Replacements in an antibody against a YgiT-type zinc finger protein

A tyrosine on one strand of the target, a bacterial YgiT-type zinc finger domain-containing protein, lay against two loops of the starting antibody Fv at once. Around it were hydrophobic strand residues and a helix bearing both positive and negative charges. Every structure and outcome here was computed, and none was measured.

Target sequence: MNCQICGKKSASIKKVTKSFGRGPRLVVIEDIPVLSCSSCHESYVTADTAREIDRIRKNRTAIGKAKRVLVASFKESAA

Starting antibody: VH: DVQLQESGPGLVKPSQSLSLTCSVTGYPHTLQGPVNWIRQFPGNKLEWMGYINMFGSTRYNPSLKNRVSITRDTSKNQFFLKLNSVTAEDTARYYCTRRSGGYRYWGQGTLVTVSA VL: DIVMTQSQKFMSTSVGDRVSITCKASQNVGKNLAWYQQKPGQSPKLLIYSANNRATGVPDRFTGSGSGTDFTLTINNMKSEDLADYFCQQDNIRTMTFGAGTKLELK

Numbering runs sequentially along each chain, and residues marked heavy belong to the antibody. The light chain made no steady contact at the start. In CDR-H1, heavy L31 rested on that tyrosine, target Y44, while heavy T30 and Q32 formed backbone hydrogen bonds with target A47 and V45. In CDR-H2, heavy M54 and F55 lay against the strands, and the backbones of heavy F55 and G56 bonded to target R57. This design was the first reference, the running best from which each variant was made and against which it was judged.

The first variant combined heavy T30→N and S100→N, and it ranked about level with the reference. Heavy N30 kept the bond to target A47, as expected of a contact between backbones. Heavy N100 settled against target I5, which the serine had only grazed, but heavy L31 lost its own contact there. The exchange may have balanced out, and neither replacement was kept.

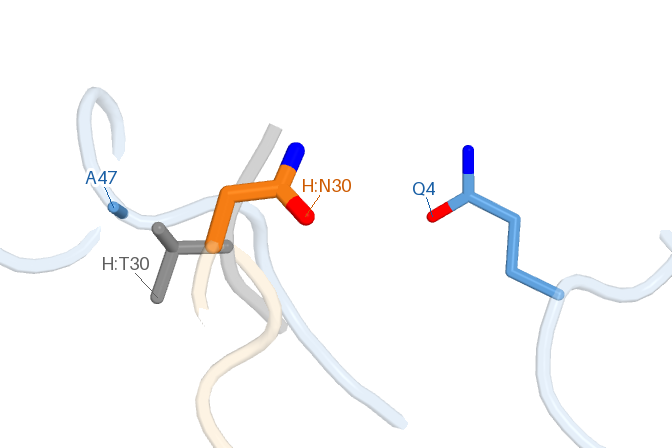
Heavy T30→N is shown with the old side chain in gray, the new one in orange, and target Q4 and A47 in blue. Only one of the repeated predictions is pictured each time, with dashes for its possible hydrogen bonds; the description keeps to bonds found in a majority of the models.

Heavy S57→Y with S100→R left predicted binding essentially unchanged. Both serines had been marginal to the interface. The tyrosine lay against target S19 and F20 and bonded to the S19 backbone, while the arginine reached target I5 and the Q4 backbone. However, CDR-H1 traded old contacts for new ones, losing among others its backbone bond to target V45, which may have offset the gains. The reference stood.

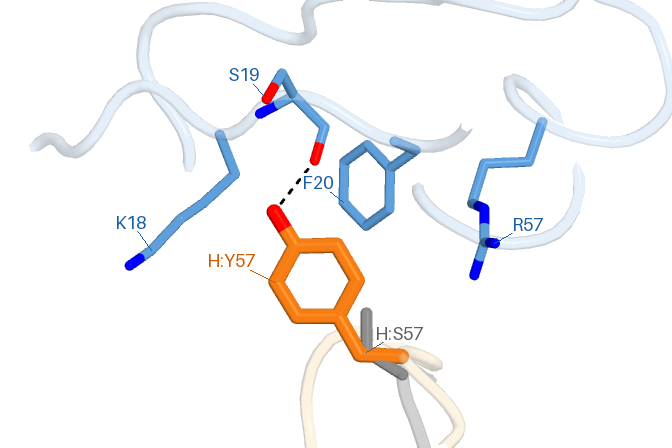
Heavy S57→Y is shown with target K18, S19, F20 and R57.

With heavy L31→F and G56→S, the antibody was predicted to bind far more weakly. The phenylalanine touched target Q4, I5 and Y44 just as the leucine had, and the serine preserved the backbone bond to target R57. The contacts therefore did not explain the loss, and the pair was discarded.

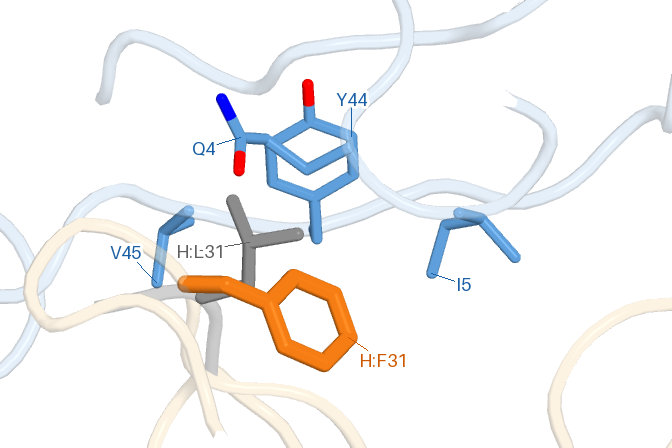
Heavy L31→F is shown with target Q4, I5, Y44 and V45.

Heavy Q32→I and S57→E together had a positive predicted effect, and this variant became the reference. The isoleucine retained the backbone bond to target V45 and offered a nonpolar side chain to the helix residues A47 and A50. The glutamate, reaching farther than serine, formed a salt bridge with target K18 and lay against F20. Either match could have outweighed the packing lost at target V16, V45 and R51, but their contributions could not be separated.

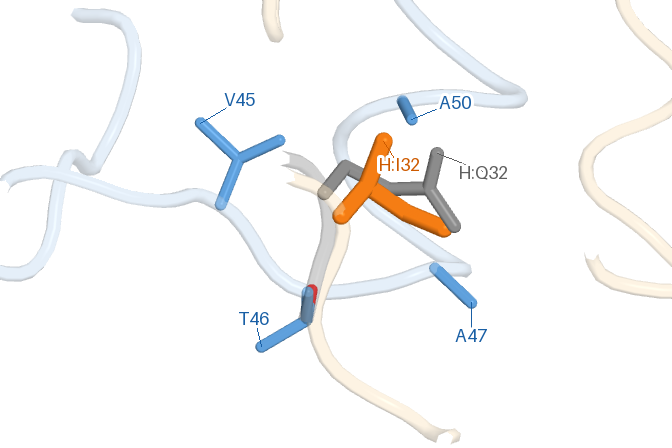
Heavy Q32→I is shown with target V45, T46, A47 and A50.

The next variant, heavy Y27→G with E57→K, ranked lower and was set aside. Removing the tyrosine cost only a glancing contact with target Q4. The lysine still touched target F20 and found the S19 backbone, but the salt bridge to target K18 disappeared, as did the bond from heavy F55 to target R57. Placing a positive charge near a target lysine and arginine was a plausible cause.

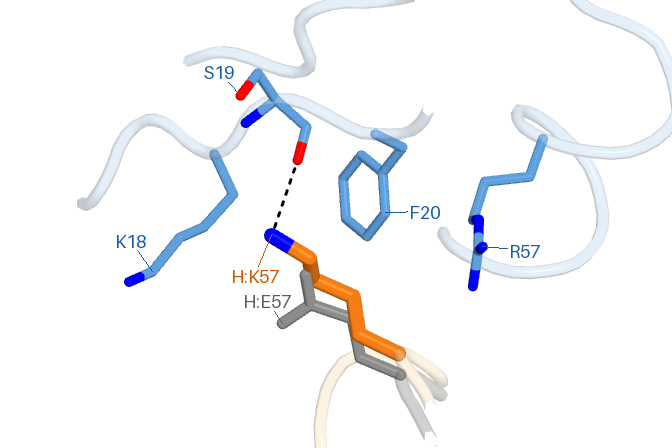
Heavy E57→K is shown with target K18, S19, F20 and R57.

Pairing heavy L31→I with G56→N was predicted to impair binding, so the reference remained. The isoleucine stayed on target Q4 and Y44 and exchanged T46 for I5. The asparagine kept the backbone bond to target R57 and added a hydrogen bond to target D54, while heavy T74 left target A50. An added hydrogen bond need not help, since polar groups must give up water to form it, and glycine allows backbone shapes that other residues adopt less easily.

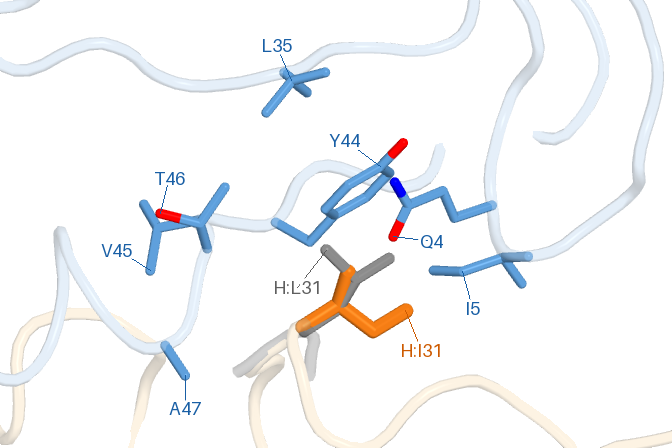
Heavy L31→I is shown among target Q4, I5, Y44, T46 and their neighbours.

When heavy L31→I was instead joined by G33→M, the modelled interface improved, and both replacements entered the reference. Heavy I31 held target Q4 and Y44 but lost T46. The methionine reached target I5 from a position that had made no steady contact, and heavy I32 now packed against target V45. Covering the hydrophobic I5 was a reasonable explanation, although the methionine was never tested alone.

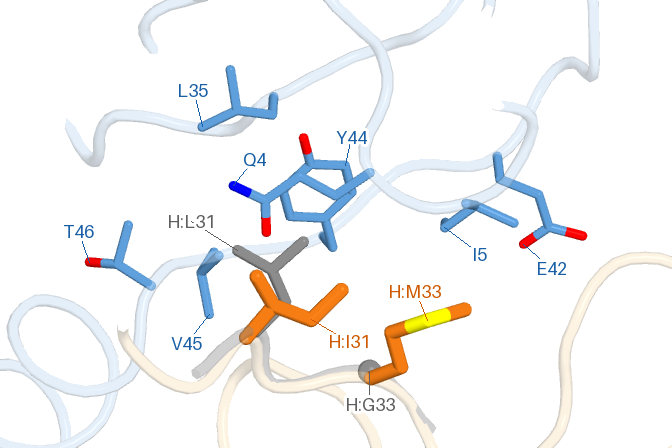
Heavy L31→I and G33→M are shown with target residues including Q4, I5, Y44 and V45.

Heavy I31→F and M54→I made little difference to the ranking and were not retained. The ring added target L35 and T46 to the contacts with Q4 and Y44, while heavy I54 covered target S43, Y44 and V45 as methionine had. Because phenylalanine was tolerated here, the earlier large loss with heavy L31→F seemed more likely to have come from its partner, G56→S.

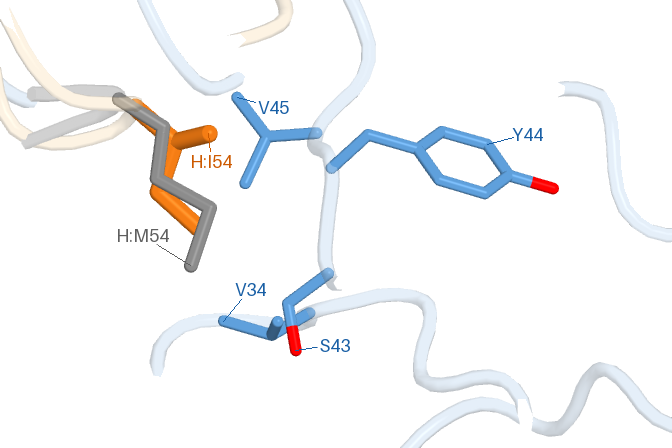
Heavy M54→I is shown with target V34, S43, Y44 and V45.

After heavy M54→D and F55→N, the modelled interface deteriorated sharply, and the variant was dropped. The phenylalanine had spanned target K18, F20, I32 and V34, whereas the asparagine touched only F20 and lost the backbone bond to target R57. Of the methionine's partners, the aspartate kept only target V45. Short polar side chains probably suited this largely nonpolar surface poorly, and new hydrogen bonds elsewhere, to target Q4 and E42, did not compensate.

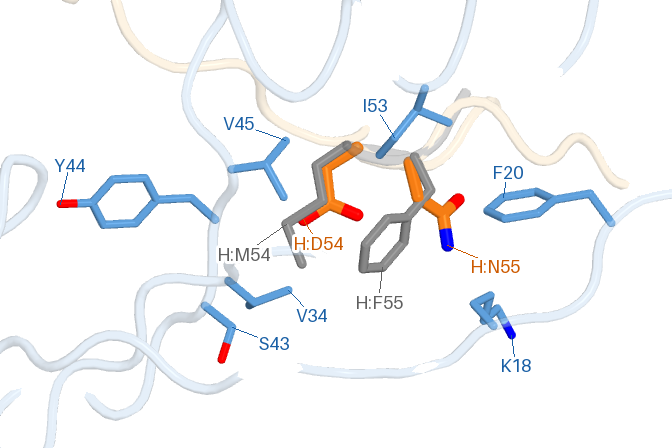
Heavy M54→D and F55→N are shown with target residues including K18, F20, V34, Y44 and V45.

The variant carrying heavy Y27→K and R99→L was predicted to bind more tightly and became the reference. The old residues had only brushed target Q4 and E42, respectively, and neither new one made steady contact. The gains appeared in CDR-H3, where heavy S100 hydrogen-bonded to target E42 and heavy Y103 settled on target I5 and C6. This suggested an indirect effect, perhaps a repositioning of that loop.

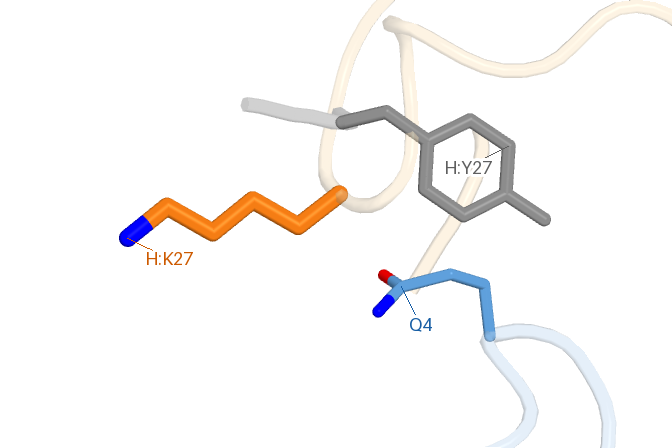
Heavy Y27→K is shown with target Q4.

For heavy M54→R with Y103→L, the predicted effect was negative, and neither was adopted. The arginine kept the methionine's contacts and added a hydrogen bond to target S43, while the leucine held target I5 but no longer reached C6. Partly burying a charge, losing the aromatic ring, or both could have been responsible.

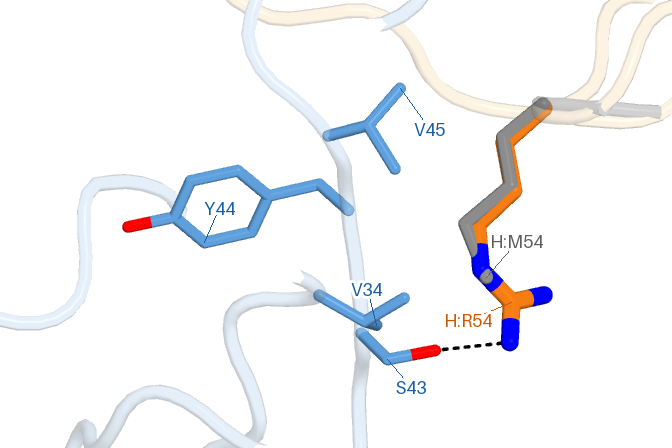
Heavy M54→R is shown with target V34, S43, Y44 and V45.

Heavy T30→V with M54→F ranked below the reference, which stayed in place. The valine preserved the backbone bond to target A47, and the phenylalanine added target V34 to the methionine's contacts. Nothing in these contacts accounted for the decline, though a rigid ring may have fitted less comfortably than a flexible chain.

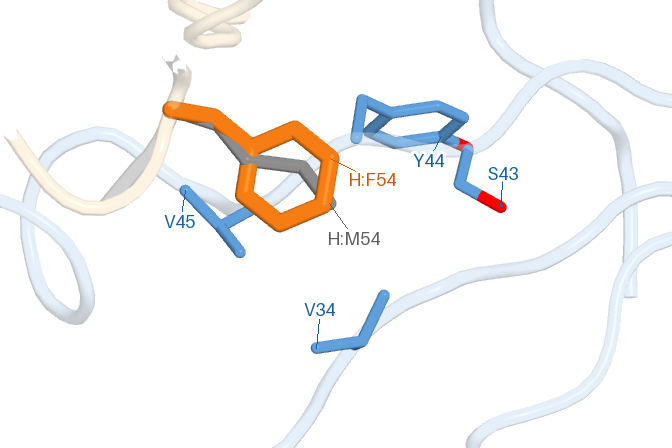
Heavy M54→F is shown with target V34, S43, Y44 and V45.

Heavy I32→V and F55→S were predicted to impair binding severely and were discarded. The valine reproduced the isoleucine's contacts. The serine stayed beside target K18 and F20 and kept the backbone bond to target R57, but it lost target I32 and V34. As with asparagine at this position, the likeliest cost was the missing ring on that hydrophobic patch.

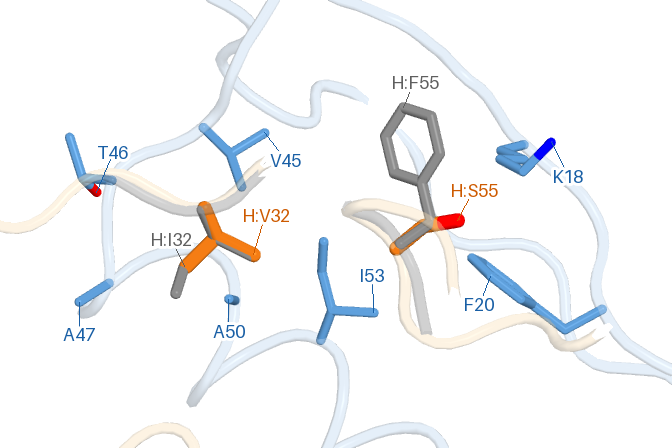
Heavy I32→V and F55→S are shown with target residues including K18, F20, V45, A47 and A50.

A variant with heavy I31→V and G56→I ranked far lower and was not kept. The valine still touched target Q4 and Y44. Heavy I56, however, lost the backbone bond to target R57 and only skimmed that residue and target D54. A branched side chain may have distorted a turn that depended on glycine.

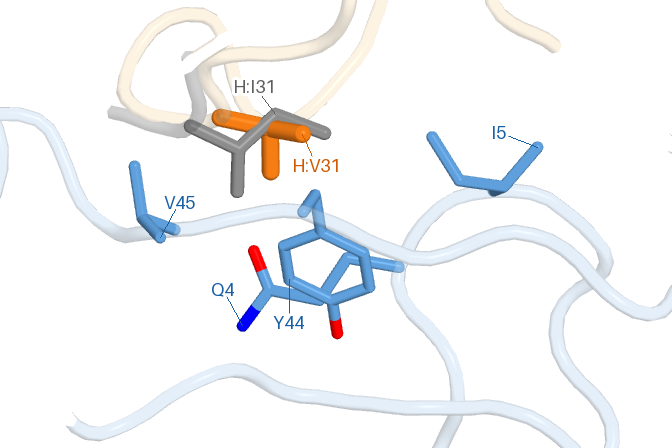
Heavy I31→V is shown with target Q4, I5, Y44 and V45.

Heavy M33→P with E57→N had a strongly negative predicted effect, leaving the reference unchanged. The proline gave up target I5, and neighbouring heavy I32 lost its packing on target V45. The asparagine stayed on target F20 and hydrogen-bonded to target R57, but the salt bridge to K18 was gone. Either loss, or proline's constraint on the loop, could have outweighed the contacts gained elsewhere with target I5, V16 and C40.

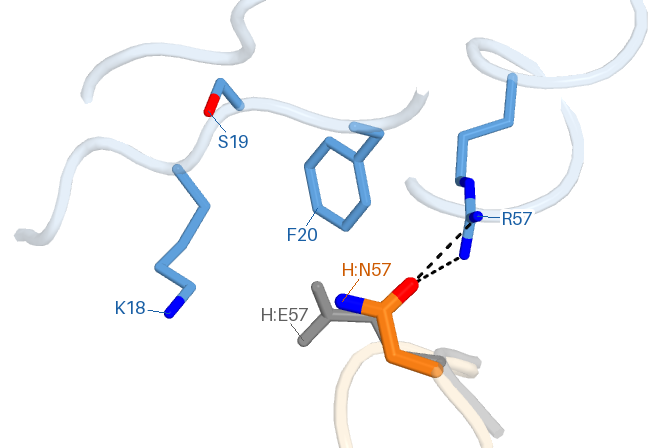
Heavy E57→N is shown with target K18, S19, F20 and R57.

The best design overall carried heavy Y27→K, L31→I, Q32→I, G33→M, S57→E and R99→L. It ranked far above the start, and its interface was predicted with confidence.

Final antibody: VH: DVQLQESGPGLVKPSQSLSLTCSVTGKPHTIIMPVNWIRQFPGNKLEWMGYINMFGETRYNPSLKNRVSITRDTSKNQFFLKLNSVTAEDTARYYCTRLSGGYRYWGQGTLVTVSA VL: DIVMTQSQKFMSTSVGDRVSITCKASQNVGKNLAWYQQKPGQSPKLLIYSANNRATGVPDRFTGSGSGTDFTLTINNMKSEDLADYFCQQDNIRTMTFGAGTKLELK

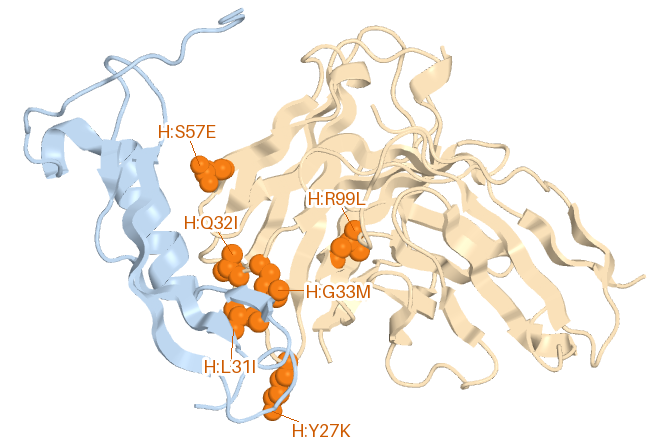
The final complex is shown with the target in pale blue, the antibody in pale orange, and side chains that differ from the start as orange spheres.

Because replacements always came in pairs, the preferences of single positions remained inferences. In CDR-H2, the predictions favored phenylalanine at heavy 55 over target F20, I32 and V34, glycine at heavy 56 beside target R57, and glutamate at heavy 57 facing target K18. Heavy 54 suited methionine, or perhaps isoleucine, along target S43 to V45. In CDR-H1, they favored nonpolar side chains at heavy 31 to 33, covering target Y44, A47, A50 and I5, with the backbone bonds to target V45 and A47 intact. Heavy Y103 on target I5 and C6, heavy S100 bonded to target E42, and the framework salt bridge from heavy R72 to target D54 supported this core.

The predictions disfavored variants with a small polar residue at heavy 55, a charged or aromatic one at heavy 54, any of the side chains tried at heavy 56, lysine or asparagine in place of the glutamate at heavy 57, or proline at heavy 33.